The target is a STAS/SEC14 domain-containing protein from the Terrabacteria group.

Target sequence: MTTVQFKTDNSVELELLQKINQALPEELQQQYNDLSAKMRSQTITPEEHQDLLTLIDIVEQADGDRLQHLIQLSQLRNISLAELMKQLQIHPQLVYV

Starting minibinder: RKEKKEYFERLIEEMAKDSPELKEAVEAIREMLESIDDDDDEDDEIIFFIIIKLLYQLIYLAQ

Backbone model:
């Protein structure tokens, strides 16, 4: 059995980049946006409210995991998080329009 | 809930160690997270969502 420890830093870096660039499915983003709008307009049903809570948890976990991978990559490249995000052209997504 | 809070606490600690220039701002966000643990948290899921968005915003503004 070959372990991941024999991979070069390039292989570990590529795996981190793949995880960092993994986007949420468009379907999940649209569903979140739709349910959030219903919550704000007070038209959400109890079933839709439960769906929204589940989606919020999924989005939070994905965002947290991505930040963890960004921190790991910044340590591998021996650069700051700010410099890494600049190099990857990652921009924070504002909730507001 | 407690497991998610600990997850974000670890994330905040790692970010503060990795990016010392952000330490004061990240610790202010940690105080928001700690207020959840005082059983005053009726919107915990929204607060966690805001916290992660703020962490990304801080890194971006450090540019």
């Amino acid at each position: 059995m070959t372990t991941v420890q024999f991979k070069t830093d390039n292989s570990v870096e590529l795996e981190l980049l793949q995880k960092i660039n993994q986007a949420l499915p468009e379907e999940l983003q649209q569903q979140y946006n739709d349910l959030s709008a219903k919550m704000r307009s007070q038209t959400i049903t109890p079933e839709e409210h439960q769906d929204l809570l589940t989606l919020i948890d999924i989005v939070e976990q994905a965002d947290g995991d991505r930040l963890q991978h960004l921190i790991q990559l910044s340590q591998l490249r021996n650069i700051s998080l700010a410099e890494l995000m600049k190099q990857l052209q990652i921009h924070p997504q504002l909730v507001y329009v | 809930r407690k497991e998610k809070k600990e997850y974000f606490e670890r994330l905040i600690e790692e970010m503060a160690k990795d990016s010392p220039e952000l330490k004061e701002a990240v610790e202010a966000i940690r105080e928001m997270l700690e207020s959840i643990d005082d059983d005053d948290d009726e919107d915990d899921e929204i607060i966690f969502f805001i916290i992660i968005k703020l962490l990304y915003q801080l890194i971006y503004l450090a540019q």

All structures and binding outcomes here are computed predictions, and none has been measured.

## Candidate 1: Lys4→Arg

Q: Lys4, in the binder's first helix, forms salt bridges with the target's Asp57 and Glu60. What does Lys4→Arg do?

A: It is predicted to weaken binding, and no reliable pose emerges. The charge is preserved, so arginine's broader tip may suit this acidic pair less well. The starting design remains the template, the best design so far.

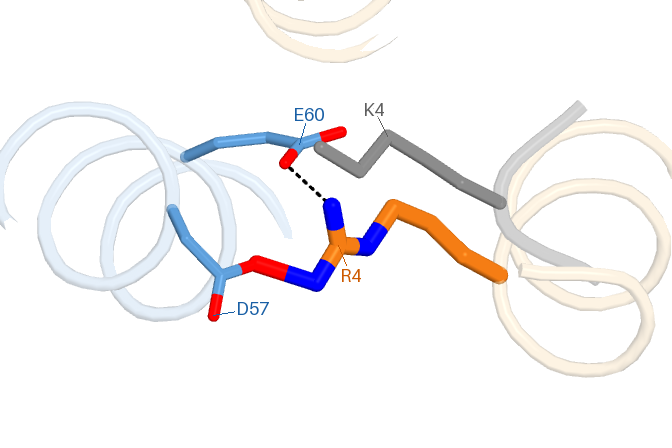
Lys4→Arg beside target Asp57 and Glu60, with the old side chain gray, the new one orange and target residues blue. In every panel, a dashed line is a polar contact in that particular model; the text counts only contacts that most of the models share.

## Candidate 2: Phe48→Gly

Q: Phe48, in the binder's third helix, only grazes the target's Glu60. What follows from Phe48→Gly?

A: Predicted binding weakens, and the binder's placement is uncertain. So small a contact hardly explains this, but flexible glycine may destabilize the helix. The template stays.

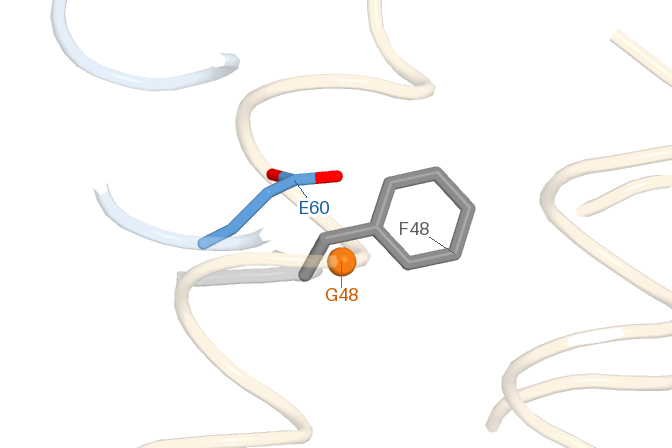
Phe48→Gly near target Glu60.

## Candidate 3: Lys4→Asn

Q: How does Lys4→Asn fare at the binder position that pairs with the target's Asp57 and Glu60?

A: It is predicted to weaken binding greatly, leaving no dependable pose, and is dropped. Short, neutral asparagine cannot form salt bridges. Taken with arginine's smaller setback, this suggests that both charge and shape matter.

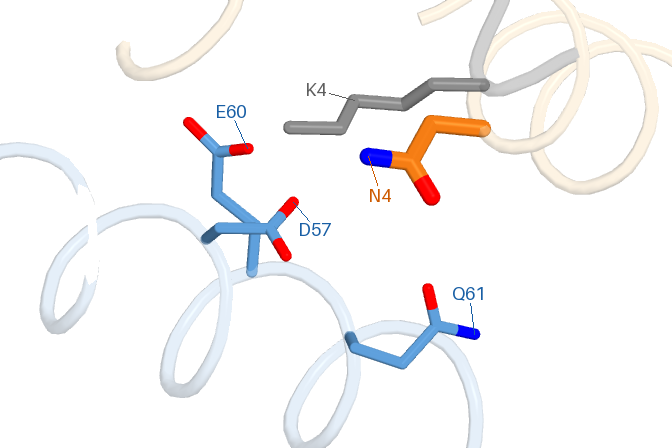
Lys4→Asn, overlaid on the template's pose, with target Asp57, Glu60 and Gln61.

## Candidate 4: Phe49→Ala

Q: The binder's Phe49, in the third helix, lies against target Val59, Glu60 and Val95, with a backbone hydrogen bond to Glu60. What comes of Phe49→Ala?

A: Weaker binding is predicted, with the pose in doubt. A methyl group probably covers too little of this partly hydrophobic patch. The template keeps phenylalanine.

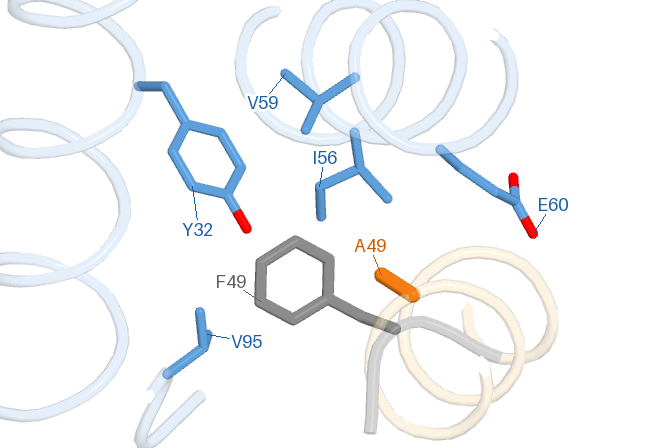
Phe49→Ala with target Tyr32, Ile56, Val59, Glu60 and Val95.

## Candidate 5: Tyr60→Trp

Q: Near the end of the third helix, the binder's Tyr60 rests on the target's loop residues His91 and Pro92. What about Tyr60→Trp?

A: Predicted binding is essentially unchanged. Tryptophan meets the same residues, so either aromatic side chain seems to serve against their rings. The template stays.

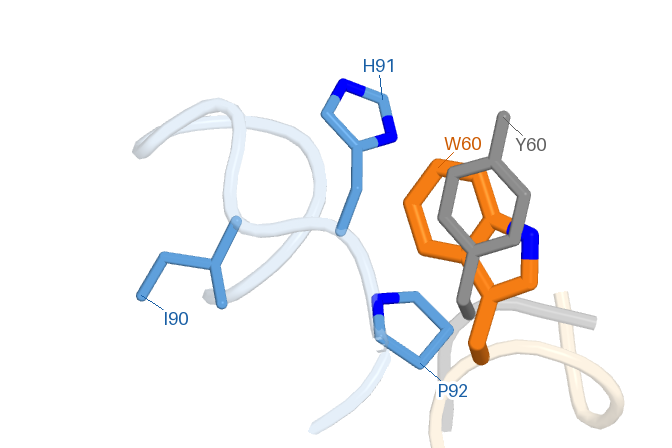
Tyr60→Trp beside target Ile90, His91 and Pro92.

## Candidate 6: Ile52→Val

Q: Midway along the third helix, the binder's Ile52 nestles against target Asp63, Gly64 and Leu67. What is the effect of Ile52→Val?

A: The change is predicted to weaken binding sharply, and the complex cannot be modelled reliably. Glycine lets a partner approach the target's helix closely, so losing even one carbon may loosen a snug fit. Ile52 stays.

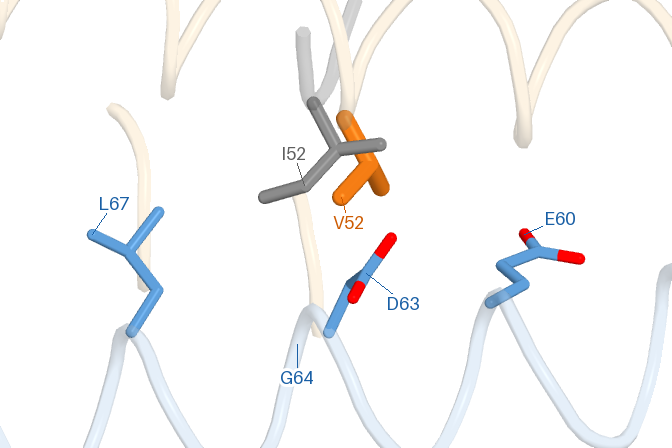
Ile52→Val with target Glu60, Asp63, Gly64 and Leu67.

## Candidate 7: Tyr7→His

Q: Tyr7, in the binder's first helix, covers target Gly64 and hydrogen-bonds to the backbone of Gly64 and Asp65, as well as to the Asp65 side chain. How does Tyr7→His do?

A: Binding is expected to weaken, and no trustworthy pose is found. Histidine can hydrogen-bond too, but it probably lacks tyrosine's reach. The template is unchanged.

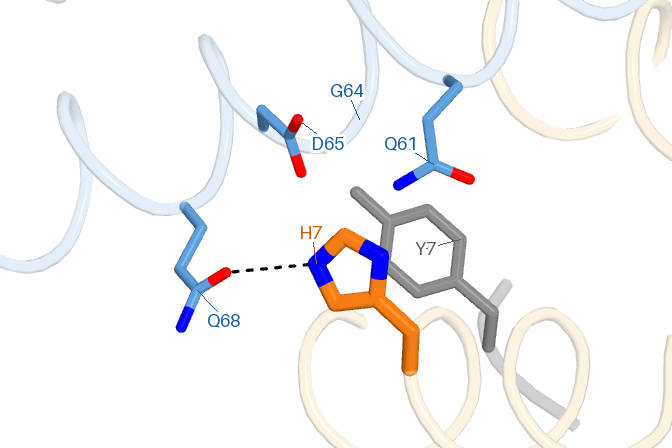
Tyr7→His with target Gln61, Gly64, Asp65 and Gln68.

## Candidate 8: Ile59→Tyr

Q: The binder's Ile59, late in the third helix, sits among target Leu81, Ala82 and Met85. What happens with Ile59→Tyr?

A: A large loss of binding is predicted, with no convincing pose. This hydrophobic cluster may lack room for a long ring with a polar tip. Isoleucine is kept.

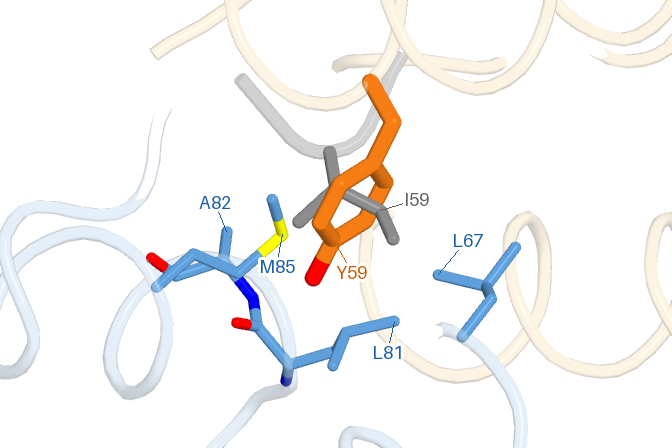
Ile59→Tyr with target Leu67, Leu81, Ala82 and Met85.

## Candidate 9: Asp18→Val

Q: Asp18, in the binder's first helix, touches target Ile71 and hydrogen-bonds to Ser74. Where does Asp18→Val lead?

A: It is predicted to strengthen binding, and becomes the template. Valine gives up the hydrogen bond but contacts Ile71, Gln75 and Leu81, a largely nonpolar surface that probably suits it better than a carboxylate. The binder's Glu14 now reaches Ile71, while its Met15 and Ser19 engage Leu81. Binder Leu11 loses target Leu67, and binder Gln63 loses its hydrogen bond to Ala82.

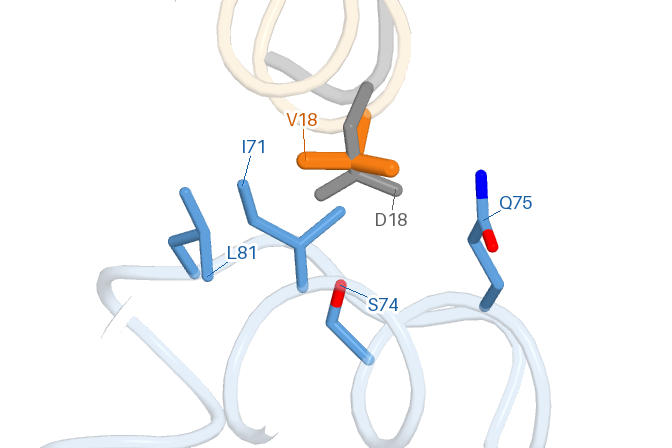
Asp18→Val with target Ile71, Ser74, Gln75 and Leu81.

## Candidate 10: Leu55→Ile

Q: The binder's Leu55, in the third helix, leans on target Leu67. What does Leu55→Ile bring?

A: Predicted binding strengthens, and this is the new template. Isoleucine itself only brushes Leu67, so the benefit may come from how the helices settle. The binder's Leu11 regains Leu67, its Glu21 hydrogen-bonds to Ser80, and its Leu22 meets Leu81. Some contacts go, including that of binder Ile52 with Leu67.

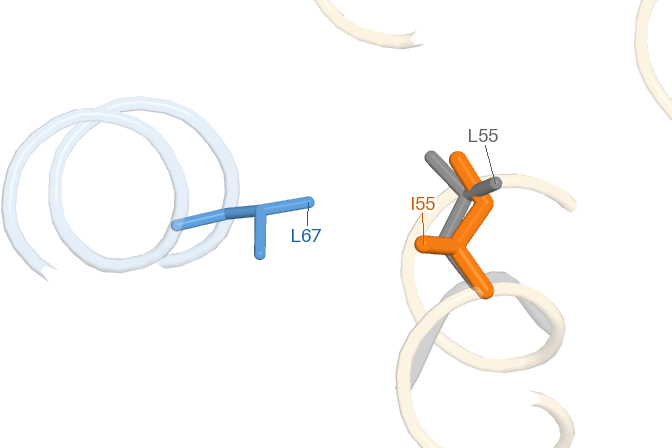
Leu55→Ile beside target Leu67.

## Candidate 11: Phe49→Met

Q: In this template, the binder's Phe49 contacts target Ile56, Val59 and Glu60. How does Phe49→Met compare?

A: It is predicted to weaken binding, so phenylalanine stays. Methionine keeps Ile56 and Glu60 but misses Val59, and farther off the binder loses touch with Ser80 and Lys86. With alanine also unfavorable, the patch appears to prefer a broad, rigid ring.

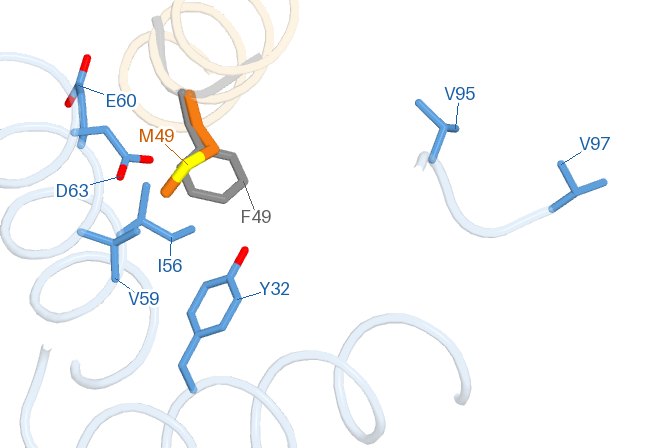
Phe49→Met with target Tyr32, Ile56, Val59, Glu60, Asp63, Val95 and Val97.

## Candidate 12: Glu45→Arg

Q: Glu45, early in the binder's third helix, makes only glancing contact with target Leu53, Ile56 and Glu60. What results from Glu45→Arg?

A: Predicted binding holds about level, and the template stays. Arginine forms a salt bridge with Asp57, lies along Leu53 and hydrogen-bonds to its backbone. Losses elsewhere may offset the gains: binder Phe48 leaves Glu60, and binder Tyr56 leaves Met85.

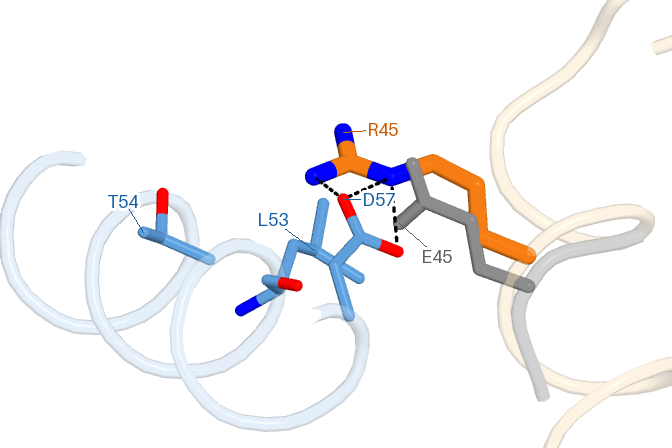
Glu45→Arg with target Leu53, Thr54 and Asp57.

## Candidate 13: Leu11→Tyr

Q: Leu11, in the binder's first helix, fits against target Leu67 and Gln68. What does Leu11→Tyr do?

A: Much weaker binding is predicted, and the pose is unresolved. The larger ring probably crowds the space between the helices. The template retains leucine.

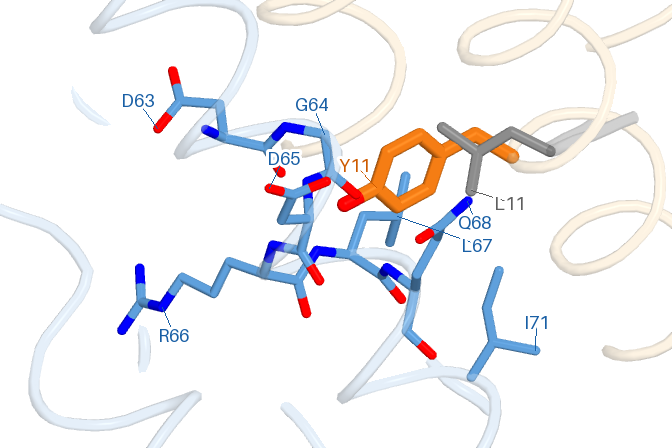
Leu11→Tyr, overlaid on the template's pose, with target Asp63 through Gln68 and Ile71.

## Candidate 14: Tyr60→Met

Q: The binder's Tyr60 now rests on target Pro92 alone. What is the outcome of Tyr60→Met?

A: The change is predicted to weaken binding and is set aside. Methionine touches both Pro92 and Met85, but the binder's Phe8, Glu21 and Leu22 lose contacts. Since tryptophan was tolerated, an aromatic face against proline may help seat the binder.

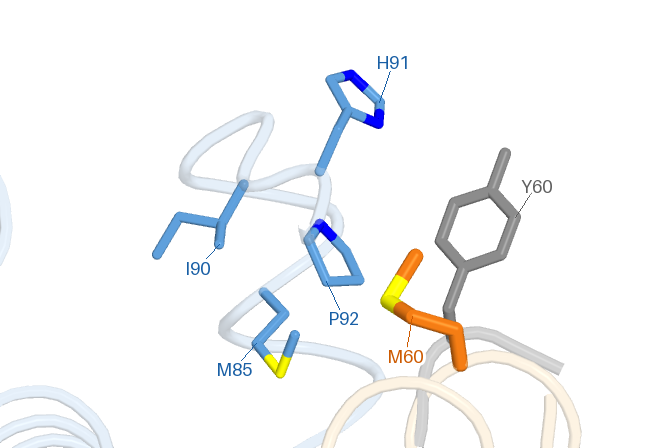
Tyr60→Met with target Met85, Ile90, His91 and Pro92.

## Candidate 15: Arg1→Ser

Q: Arg1, at the binder's N-terminus, has no lasting contact with the target. What comes of Arg1→Ser?

A: Binding is predicted to strengthen, making this the template. Serine has no steady target contact either, though binder Phe49 gains target Tyr32. The contacts do not really explain the result; serine may help cap the first helix.

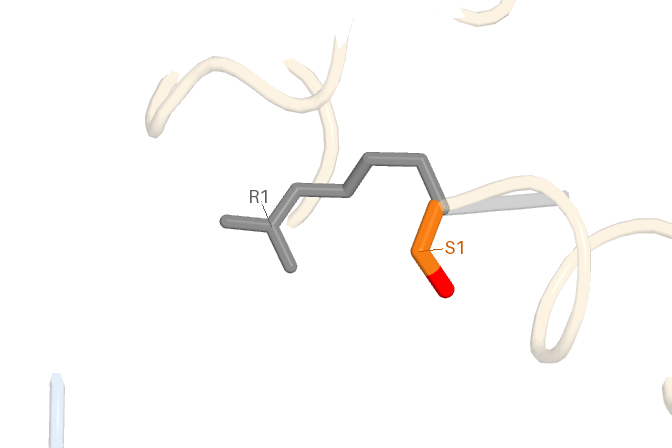
Arg1→Ser, with no target residue near enough to draw.

## Candidate 16: Glu45→Arg

Q: In the current template, the binder's Glu45 sits close to the like charges of target Asp57 and Glu60. How does Glu45→Arg fare in this setting?

A: Here it is predicted to weaken binding, so the template stays. Arginine again engages Leu53 and bridges to Asp57, but binder Lys4 and Phe8 lose their close fit with Glu60, and binder Met15 leaves Leu81. In both settings, the new salt bridge seems to come at a cost elsewhere.

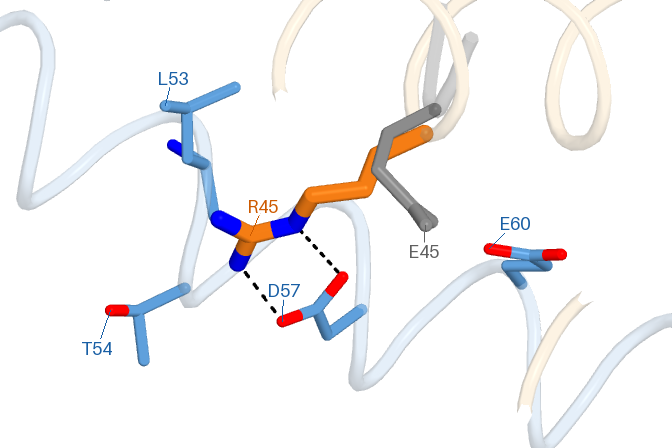
Glu45→Arg with target Leu53, Thr54, Asp57 and Glu60.

## Candidate 17: Ile50→Leu

Q: Ile50, in the binder's third helix, has no consistent target contact. What follows from Ile50→Leu?

A: Predicted binding is about the same, and the template stays. Leucine just skims target Val95, probably too lightly to matter.

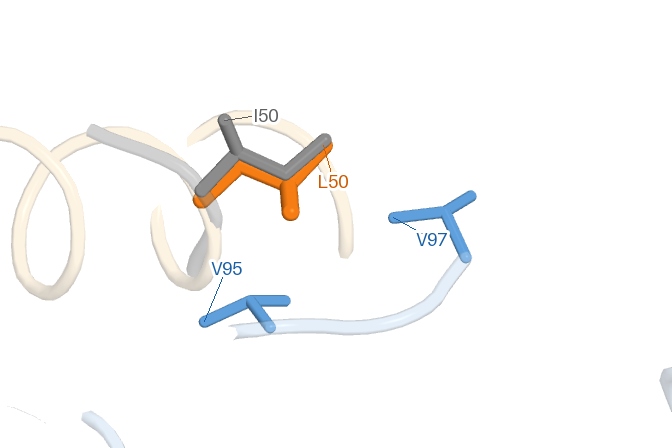
Ile50→Leu near target Val95 and Val97.

## The resulting design

The best design is candidate 15, carrying Asp18→Val, Leu55→Ile and Arg1→Ser. It is predicted to bind far more strongly than the starting design, with a confidently modelled interface.

Final sequence: SKEKKEYFERLIEEMAKVSPELKEAVEAIREMLESIDDDDDEDDEIIFFIIIKLIYQLIYLAQ

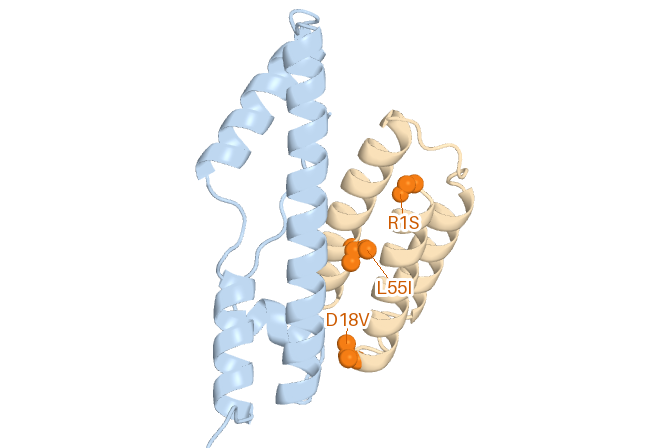
The whole final complex, with the target pale blue, the binder pale orange and side chains that differ from the start as orange spheres.

## What this target wants

The predictions favor a binder whose first and third helices carry the interface. Its Lys4 supplies positive charge to target Asp57 and Glu60, and its Tyr7 reaches Gly64 and Asp65. Closely fitting aliphatic side chains suit binder positions 11, 52 and 59: leucine against target Leu67 and Gln68, isoleucine over Gly64, and isoleucine among Leu81, Ala82 and Met85. Nonpolar valine suits position 18, facing target Ile71 and Leu81.

Aromatic rings are favored at binder position 49, over target Ile56 and Val59, and at 60, against Pro92. The binder's Ile55 and Ser1 appear to help indirectly. Its Lys53 and Tyr56 both engage target Asp63, but were never varied.

The predictions argue against tyrosine at binder positions 11 and 59, smaller side chains at 7, 49 and 52, glycine at 48, methionine at 60, and arginine or asparagine at 4. Arginine at 45 brings no predicted gain despite its salt bridge, so judge each new contact by what happens across the whole interface.